A binder for the DUF2505 domain-containing protein from Pseudomonadota faces a chemically mixed site, where nonpolar side chains share a largely helical surface with acidic and basic ones. The problem is to cover the nonpolar groups without leaving polar groups cut off from both water and partners.

Target sequence: MTMEQKYSAPIEKVFSLLTDPKWLEARSLALGEISAKVTTKKAGKGVAVSMKRHVKRELPALVAKVLSPESDLQFEETWTPDGGGYTGKLTMDIVGQPVKMTAEFSLQPAGKGCVYQIEHVVKCSIPLVGGTVARFAQGQIEEGCADEFRYLVKALKSAA

Starting minibinder, 94 residues: GEKEKMKKLKELFDLFVESIDQAKELLRKDFPEVKEVKELIEKSDIKVKEQKKKVDKVNVLKPEEVEEFVKQLDKILADLMALYYKEKRKAREQ

Predicted starting complex, target first:
């Protein structure tokens, strides 16, 4: 399921925020996460971003049997220059839990602004209920993604 | 044995029902006046009762029957949560 967000700001401004460790840590806190630690490093011609986000969630009864409501989420993403914009890959693991997410994303120029697109895939290997757990986790990831989009839209308006 | 397997199946049924009830409550709280919400909740209640009748009528289920039972409960929960996120995205875009 592809999610898309258009930004009216220039692509390099959007890229700079989405790869800024302090900005990303502030975003996590503003969205109600308990804590976040973000680091970056060069990855060839691009950027690798590593994020550890400590969160607490309300879980349905079935999911609470197999996941902790409070956990560390480890995000790893890479940004690669591609055709005037960027493409990338993102993974997320819930530390100590059998849930993994992978995503492919892009940020490309569009007129005076840019367009971000991402598609998340969540897997859970627990017999019988793994599909249910994965679907719940994917819903939470997509909801968080939408909140992150909204936060950046607001941040770009304030900077203008 | 088989008696313990049926106990675990009934416990799993109860967990699914509790999760379905939580999903219904989210829809009732956030989107109580959406016609599709009312219809899906009513449809979901009927399907849960059907699955309860199946569990109550048998002392033993084959592995394939257990998997089908879980798939039916999962679909009920999945449909409720899909509608919830659909309506939540609509509300954010307005």
């Amino acid at each position: 399921m592809t999610m898309e967000q258009k930004y009216s700001a220039p692509i390099e401004k959007v890229f700079s925020l989405l790869t800024d460790p302090k900005w990303l840590e502030a975003r996590s806190l503003a969205l109600g996460e308990i804590s976040a630690k973000v680091t970056t490093k060069k990855a060839g011609k691009g950027v690798a971003v590593s994020m550890k986000r400590h969160v607490k969630r309300e879980l349905p009864a079935l999911v609470a049997k197999v996941l902790s409501p409070e956990s560390d989420l480890q995000f790893e993403e890479t940004w690669t220059p591609d055709g005037g914009g960027y493409t990338g890959k993102l993974t997320m693991d819930i530390v100590g839990q059998p849930v993994k997410m992978t995503a492919e994303f892009s940020l490309q120029p569009a007129g005076k602004g840019c367009v971000y697109q991402i598609e998340h895939v969540v897997k859970c290997s627990i017999p019988l209920v793994g599909g249910t757990v994965a679907r719940f986790a994917q819903g939470q990831i997509e909801e968080g993604c939408a909140d992150e989009f909204r936060y950046l839209v607001k941040a770009l308006k304030s900077a203008a | 044995g088989e008696k313990e397997k049926m106990k675990k199946l009934k416990e799993l049924f109860d967990l699914f029902v509790e999760s379905i009830d939580q999903a219904k409550e989210l829809l009732r709280k956030d989107f109580p006046e959406v016609k599709e919400v009312k219809e899906l909740i009513e449809k979901s209640d009927i399907k849960v009762k059907e699955q309860k009748k199946k569990v109550d009528k048998v002392n033993v289920l084959k592995p394939e029957e257990v998997e089908e039972f879980v798939k039916q409960l999962d679909k009920i929960l999945a449909d409720l949560m899909a509608l919830y996120y659909k309506e939540k995205r609509k509300a954010r875009e307005q």

All structures and binding effects here are model predictions, and experiments might show otherwise. Each variant is made from, and compared with, the incumbent, the best design so far.

## Variant 1

Ser19→Phe in binder helix 1 and Tyr85→Ser in helix 3 are together predicted to impair binding. Neither this variant nor the starting design has a reliable placement on the target, so contacts cannot explain the difference.

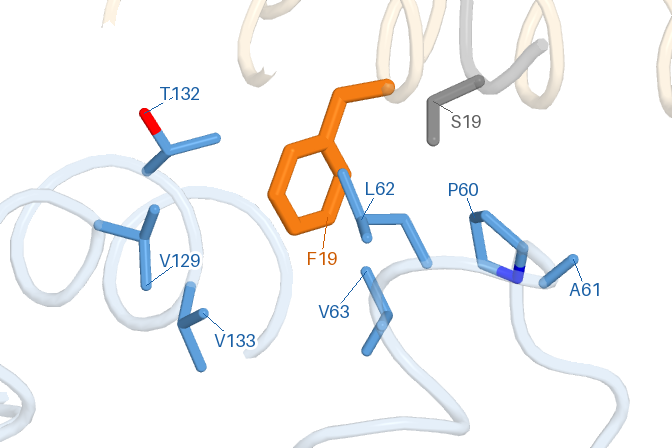
Ser19→Phe, with the old side chain gray, the new one orange and target residues, including Pro60, Leu62 and Val129, blue. These views use one predicted model apiece and draw its polar contacts as dashes; the text goes by what most predictions agree on, which may be fewer bonds.

## Variant 2

With Leu12→Ala and Leu15→Gln, predicted binding is weaker. Both edits remove nonpolar surface from helix 1, but the binding mode remains uncertain and their effects cannot be separated. The starting design stays the incumbent.

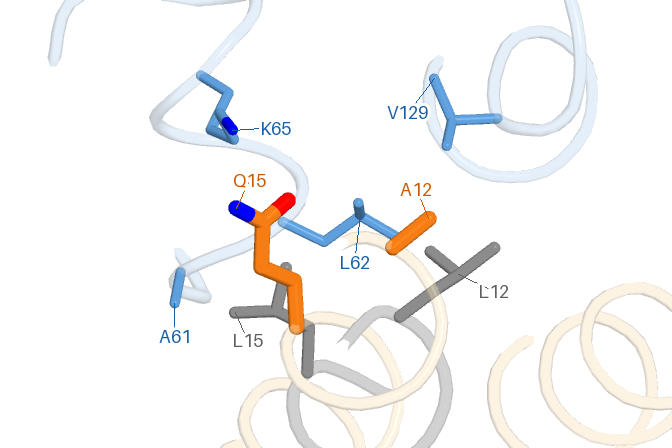
Leu12→Ala and Leu15→Gln with target Ala61, Leu62, Lys65 and Val129.

## Variant 3

Ser19→Thr is predicted to improve binding greatly. A defined complex emerges, in which Thr19 rests against target Pro60 and Leu62 and hydrogen-bonds to the Leu62 backbone. Threonine keeps serine's hydroxyl and adds a methyl group, which plausibly suits a spot where accessible backbone adjoins nonpolar side chains. The edit is carried forward.

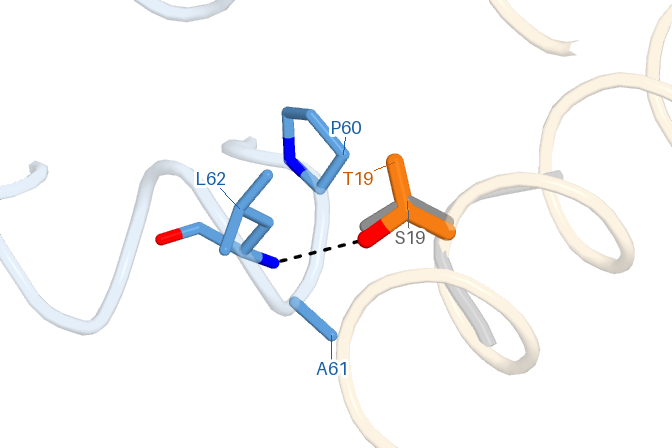
Ser19→Thr with target Pro60, Ala61 and Leu62.

## Variant 4

Leu15→Lys makes predicted binding much weaker. The incumbent's leucine lies against target Ala61, Leu62 and Lys65, whereas the variant cannot be placed reliably. A positive charge is probably a poor substitute for nonpolar contact, especially beside a target lysine.

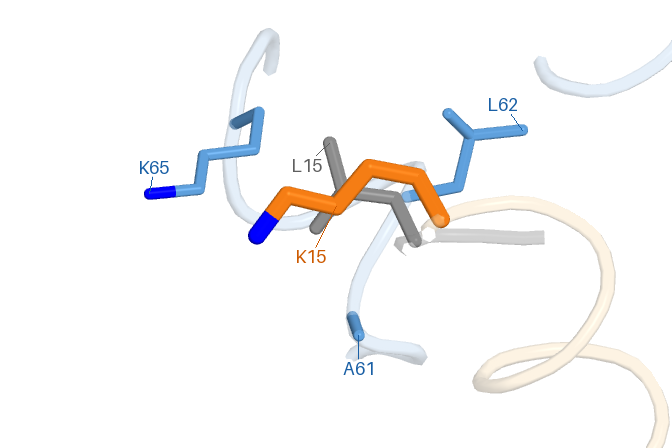
Leu15→Lys with target Ala61, Leu62 and Lys65.

## Variant 5

Gln22→Ile, in helix 1, is predicted to impair binding severely. Glutamine touches target Pro60 and hydrogen-bonds to the backbone of target Ala61. An isoleucine side chain cannot make that bond, which may be why the complex becomes ill-defined.

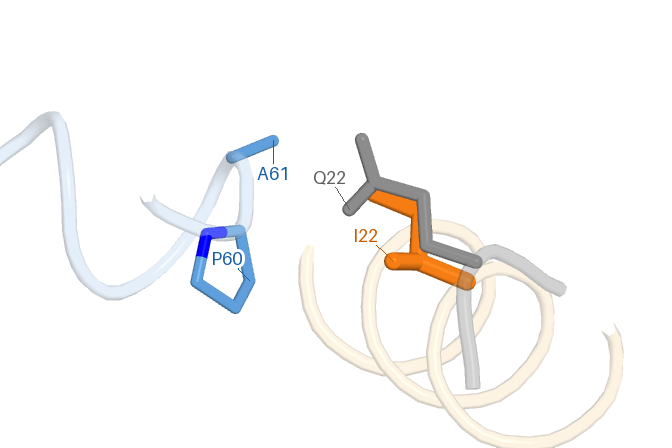
Gln22→Ile with target Pro60 and Ala61.

## Variant 6

Combining Leu12→Val with Asp74→Glu gives much weaker predicted binding, and no dependable structure for the complex. In the incumbent, Leu12 only grazes target Leu62 and Val129, while Asp74 in helix 3 hydrogen-bonds to target Thr132 and engages target Arg135 through a salt bridge and a backbone hydrogen bond. Glutamate's extra length may upset this geometry despite its matching charge, although the valine could also contribute.

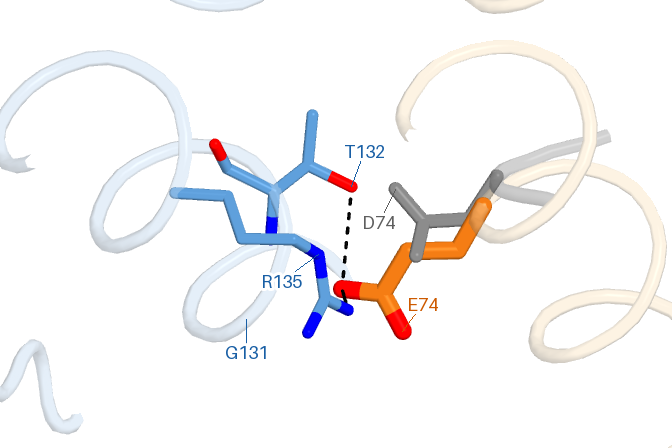
Asp74→Glu with target Gly131, Thr132 and Arg135.

## Variant 7

After Met81→Gln in helix 3, predicted binding is stronger. Methionine has no persistent partner on the target, but glutamine hydrogen-bonds to target Arg135. An amide of similar reach appears to suit the arginine's polar end better than a thioether does. This variant becomes the incumbent, carrying Thr19 and Gln81.

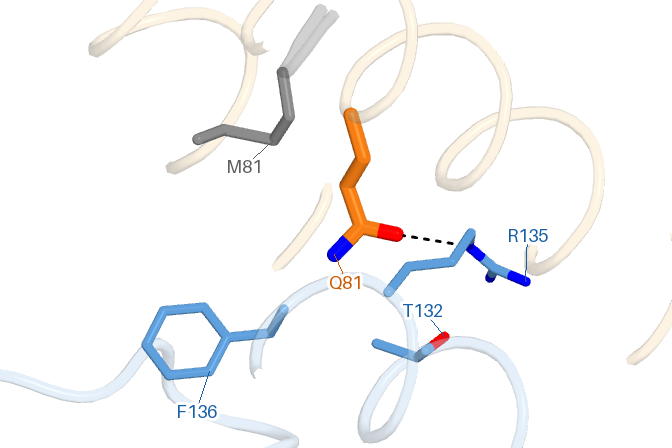
Met81→Gln with target Thr132, Arg135 and Phe136.

## Variant 8

Asp74→Phe is predicted to impair binding greatly. The aromatic ring can replace neither aspartate's hydrogen bond to target Thr132 nor its salt bridge with target Arg135, and the binder's placement becomes uncertain. Lost polar pairing and added bulk are both plausible causes.

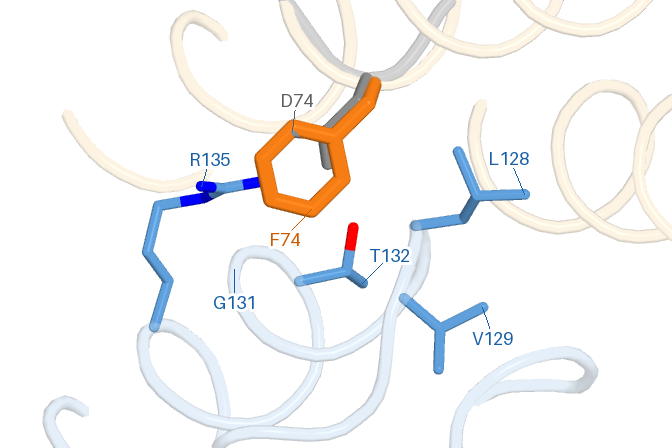
Asp74→Phe, laid onto the earlier design's pose, with target residues including Leu128, Thr132 and Arg135.

## Variant 9

With Leu15→His, predicted binding is far weaker. Leucine's fit against target Ala61, Leu62 and Lys65 gives way to an unresolved binding mode. A flat, polar ring likely matches this patch less well than a branched hydrocarbon.

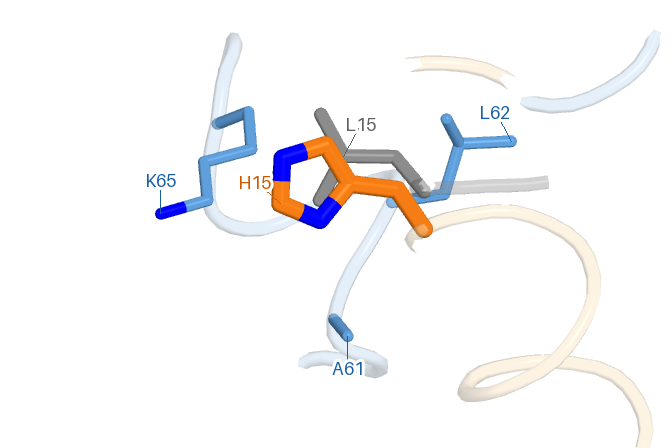
Leu15→His with target Ala61, Leu62 and Lys65.

## Variant 10

Leu15→Trp is predicted to impair binding sharply. Tryptophan still meets target Leu62 and Lys65 but loses leucine's contact with target Ala61. Ample nonpolar surface does not seem to be enough, which suggests that size and shape matter here.

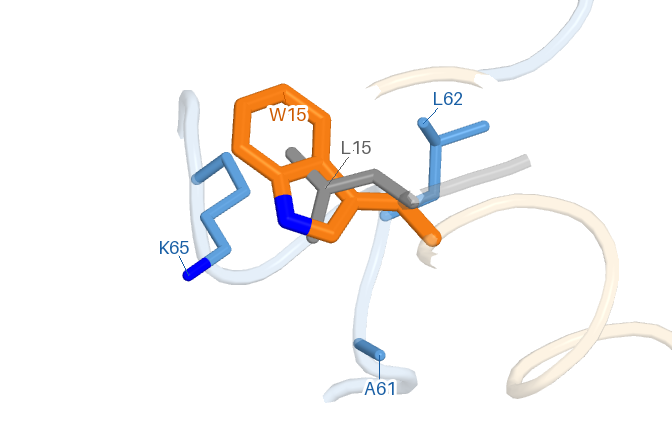
Leu15→Trp with target Ala61, Leu62 and Lys65.

## Variant 11

Glu67→Val and Lys88→Glu, both in helix 3, leave predicted binding much weaker and the complex poorly defined. The incumbent's Glu67 merely brushes target Leu128, while its Lys88 lies against target Glu143. Reversing the lysine's charge could create repulsion, but the pair does not isolate that effect.

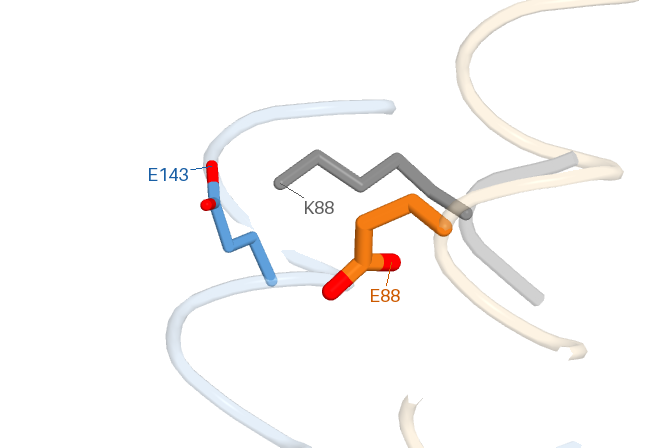
Lys88→Glu with target Glu143.

## Variant 12

Arg89→Tyr, in helix 3, is predicted to impair binding. Tyrosine keeps arginine's contact with target Met1 and also reaches target Met3, and binder Asp74 gains a backbone hydrogen bond to target Arg135. However, binder Arg92 loses its salt bridge with target Glu143. That loss, with less positive charge near the target's glutamates, may outweigh the gains.

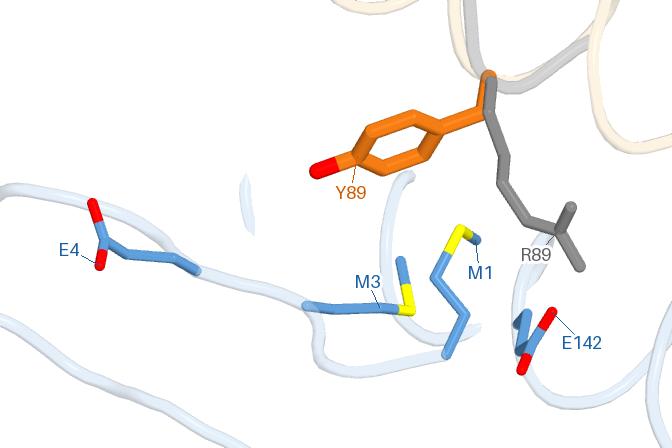
Arg89→Tyr with target Met1, Met3, Glu4 and Glu142.

## Variant 13

The reversion Thr19→Ser makes predicted binding much weaker. Serine hydrogen-bonds to the backbone of target Ala61 as well as Leu62, but threonine's nonpolar contact with Leu62 disappears, as does the contact between binder Phe16 and target Val129. The methyl group seems to help seat helix 1 in a way that extra hydrogen bonding cannot replace.

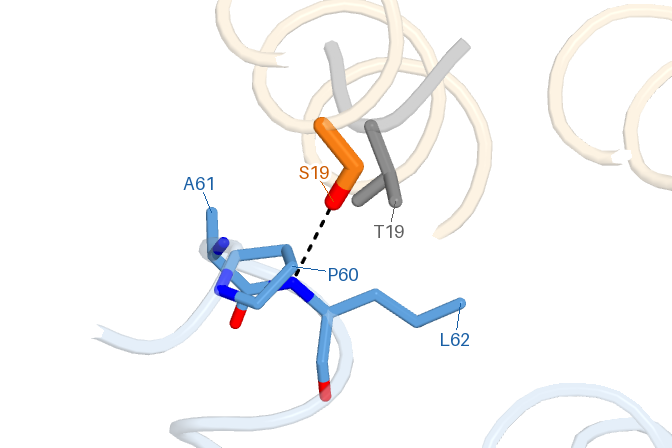
Thr19→Ser with target Pro60, Ala61 and Leu62.

## Variant 14

Leu61→Asn in a binder loop and Tyr85→Leu in helix 3 are together predicted to improve binding greatly. Binder position 61 makes no lasting target contact before or after. Tyr85 sits against target Gly139, whereas Leu85 lies against target Glu143. Binder Arg89 also gains a salt bridge with Glu143, although binder Gln22 loses contact with target Pro60.

The smaller leucine may let helix 3 settle against the acidic patch, but an indirect contribution from the loop cannot be excluded. Both edits pass into the incumbent.

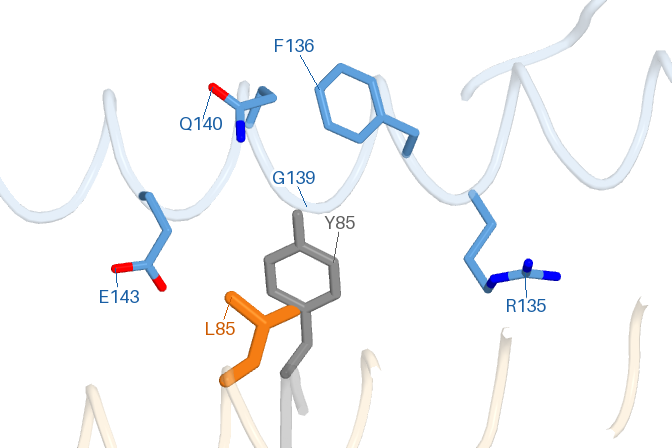
Tyr85→Leu with target residues including Arg135, Gly139 and Glu143.

## Variant 15

When Thr19→Ser accompanies Glu67→Lys, predicted binding is weaker. Serine bonds to the backbone of target Ala61 and Leu62 but gives up threonine's close fit against target Pro60 and Leu62, even as binder Gln22 regains contact with Pro60. Either residue at binder position 67 only skims target Leu128. The result is consistent with a role for the threonine methyl, though the charge reversal's share is unknown.

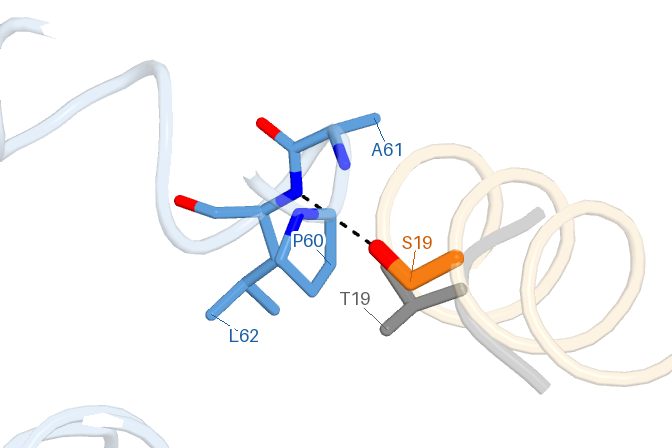
Thr19→Ser with target Pro60, Ala61 and Leu62.

## Variant 16

Leu15→Phe with Phe16→Ile is predicted to impair binding severely. In the incumbent, Leu15 covers target Ala61, Leu62 and Lys65, and Phe16 meets target Leu62 and Thr132. The variant has no trustworthy placement. Both positions remain nonpolar, so a shape mismatch at either or both is a likely cause.

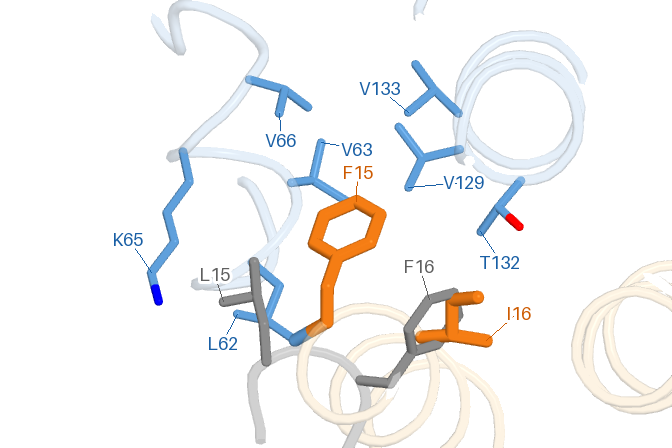
Leu15→Phe and Phe16→Ile with target residues including Leu62, Lys65, Val129 and Thr132.

## The resulting design

The best design overall is variant 14, which carries Ser19→Thr, Leu61→Asn, Met81→Gln and Tyr85→Leu. Its predicted binding is far stronger than the starting design's, and its interface is modelled with confidence.

Final sequence: GEKEKMKKLKELFDLFVETIDQAKELLRKDFPEVKEVKELIEKSDIKVKEQKKKVDKVNVNKPEEVEEFVKQLDKILADLQALYLKEKRKAREQ

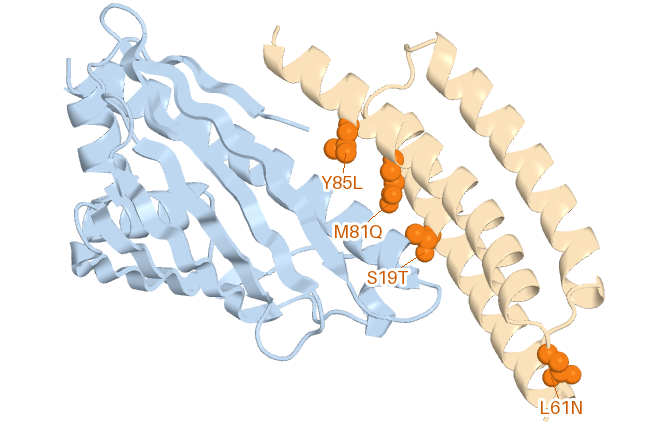
The whole final complex, with the target pale blue, the binder pale orange and side chains that differ from the start as orange spheres.

Against the target's patch from Pro60 to Lys65, the predictions favor closely fitted nonpolar groups combined with hydrogen bonds to the backbone. Binder helix 1 supplies leucine at 15, flanked by Leu12 and Phe16, a hydroxyl with a methyl at Thr19, and an amide at Gln22.

Along binder helix 3, Val66 and Val70 cover target Leu128, and the favored chemistry then turns mostly polar. A short carboxylate at binder position 74 pairs with target Thr132 and Arg135, and an amide at 81 bonds to the same arginine. Binder Leu85 rests on target Glu143, which forms salt bridges with binder Lys88, Arg89 and Arg92, and Arg89 also pairs with target Glu142.

On the binder, the predictions disfavor positive charge or rings at 15, serine at 19, and hydrocarbon replacements for the polar groups at 22 and 74. They also argue against removing positive charge opposite the target's glutamates.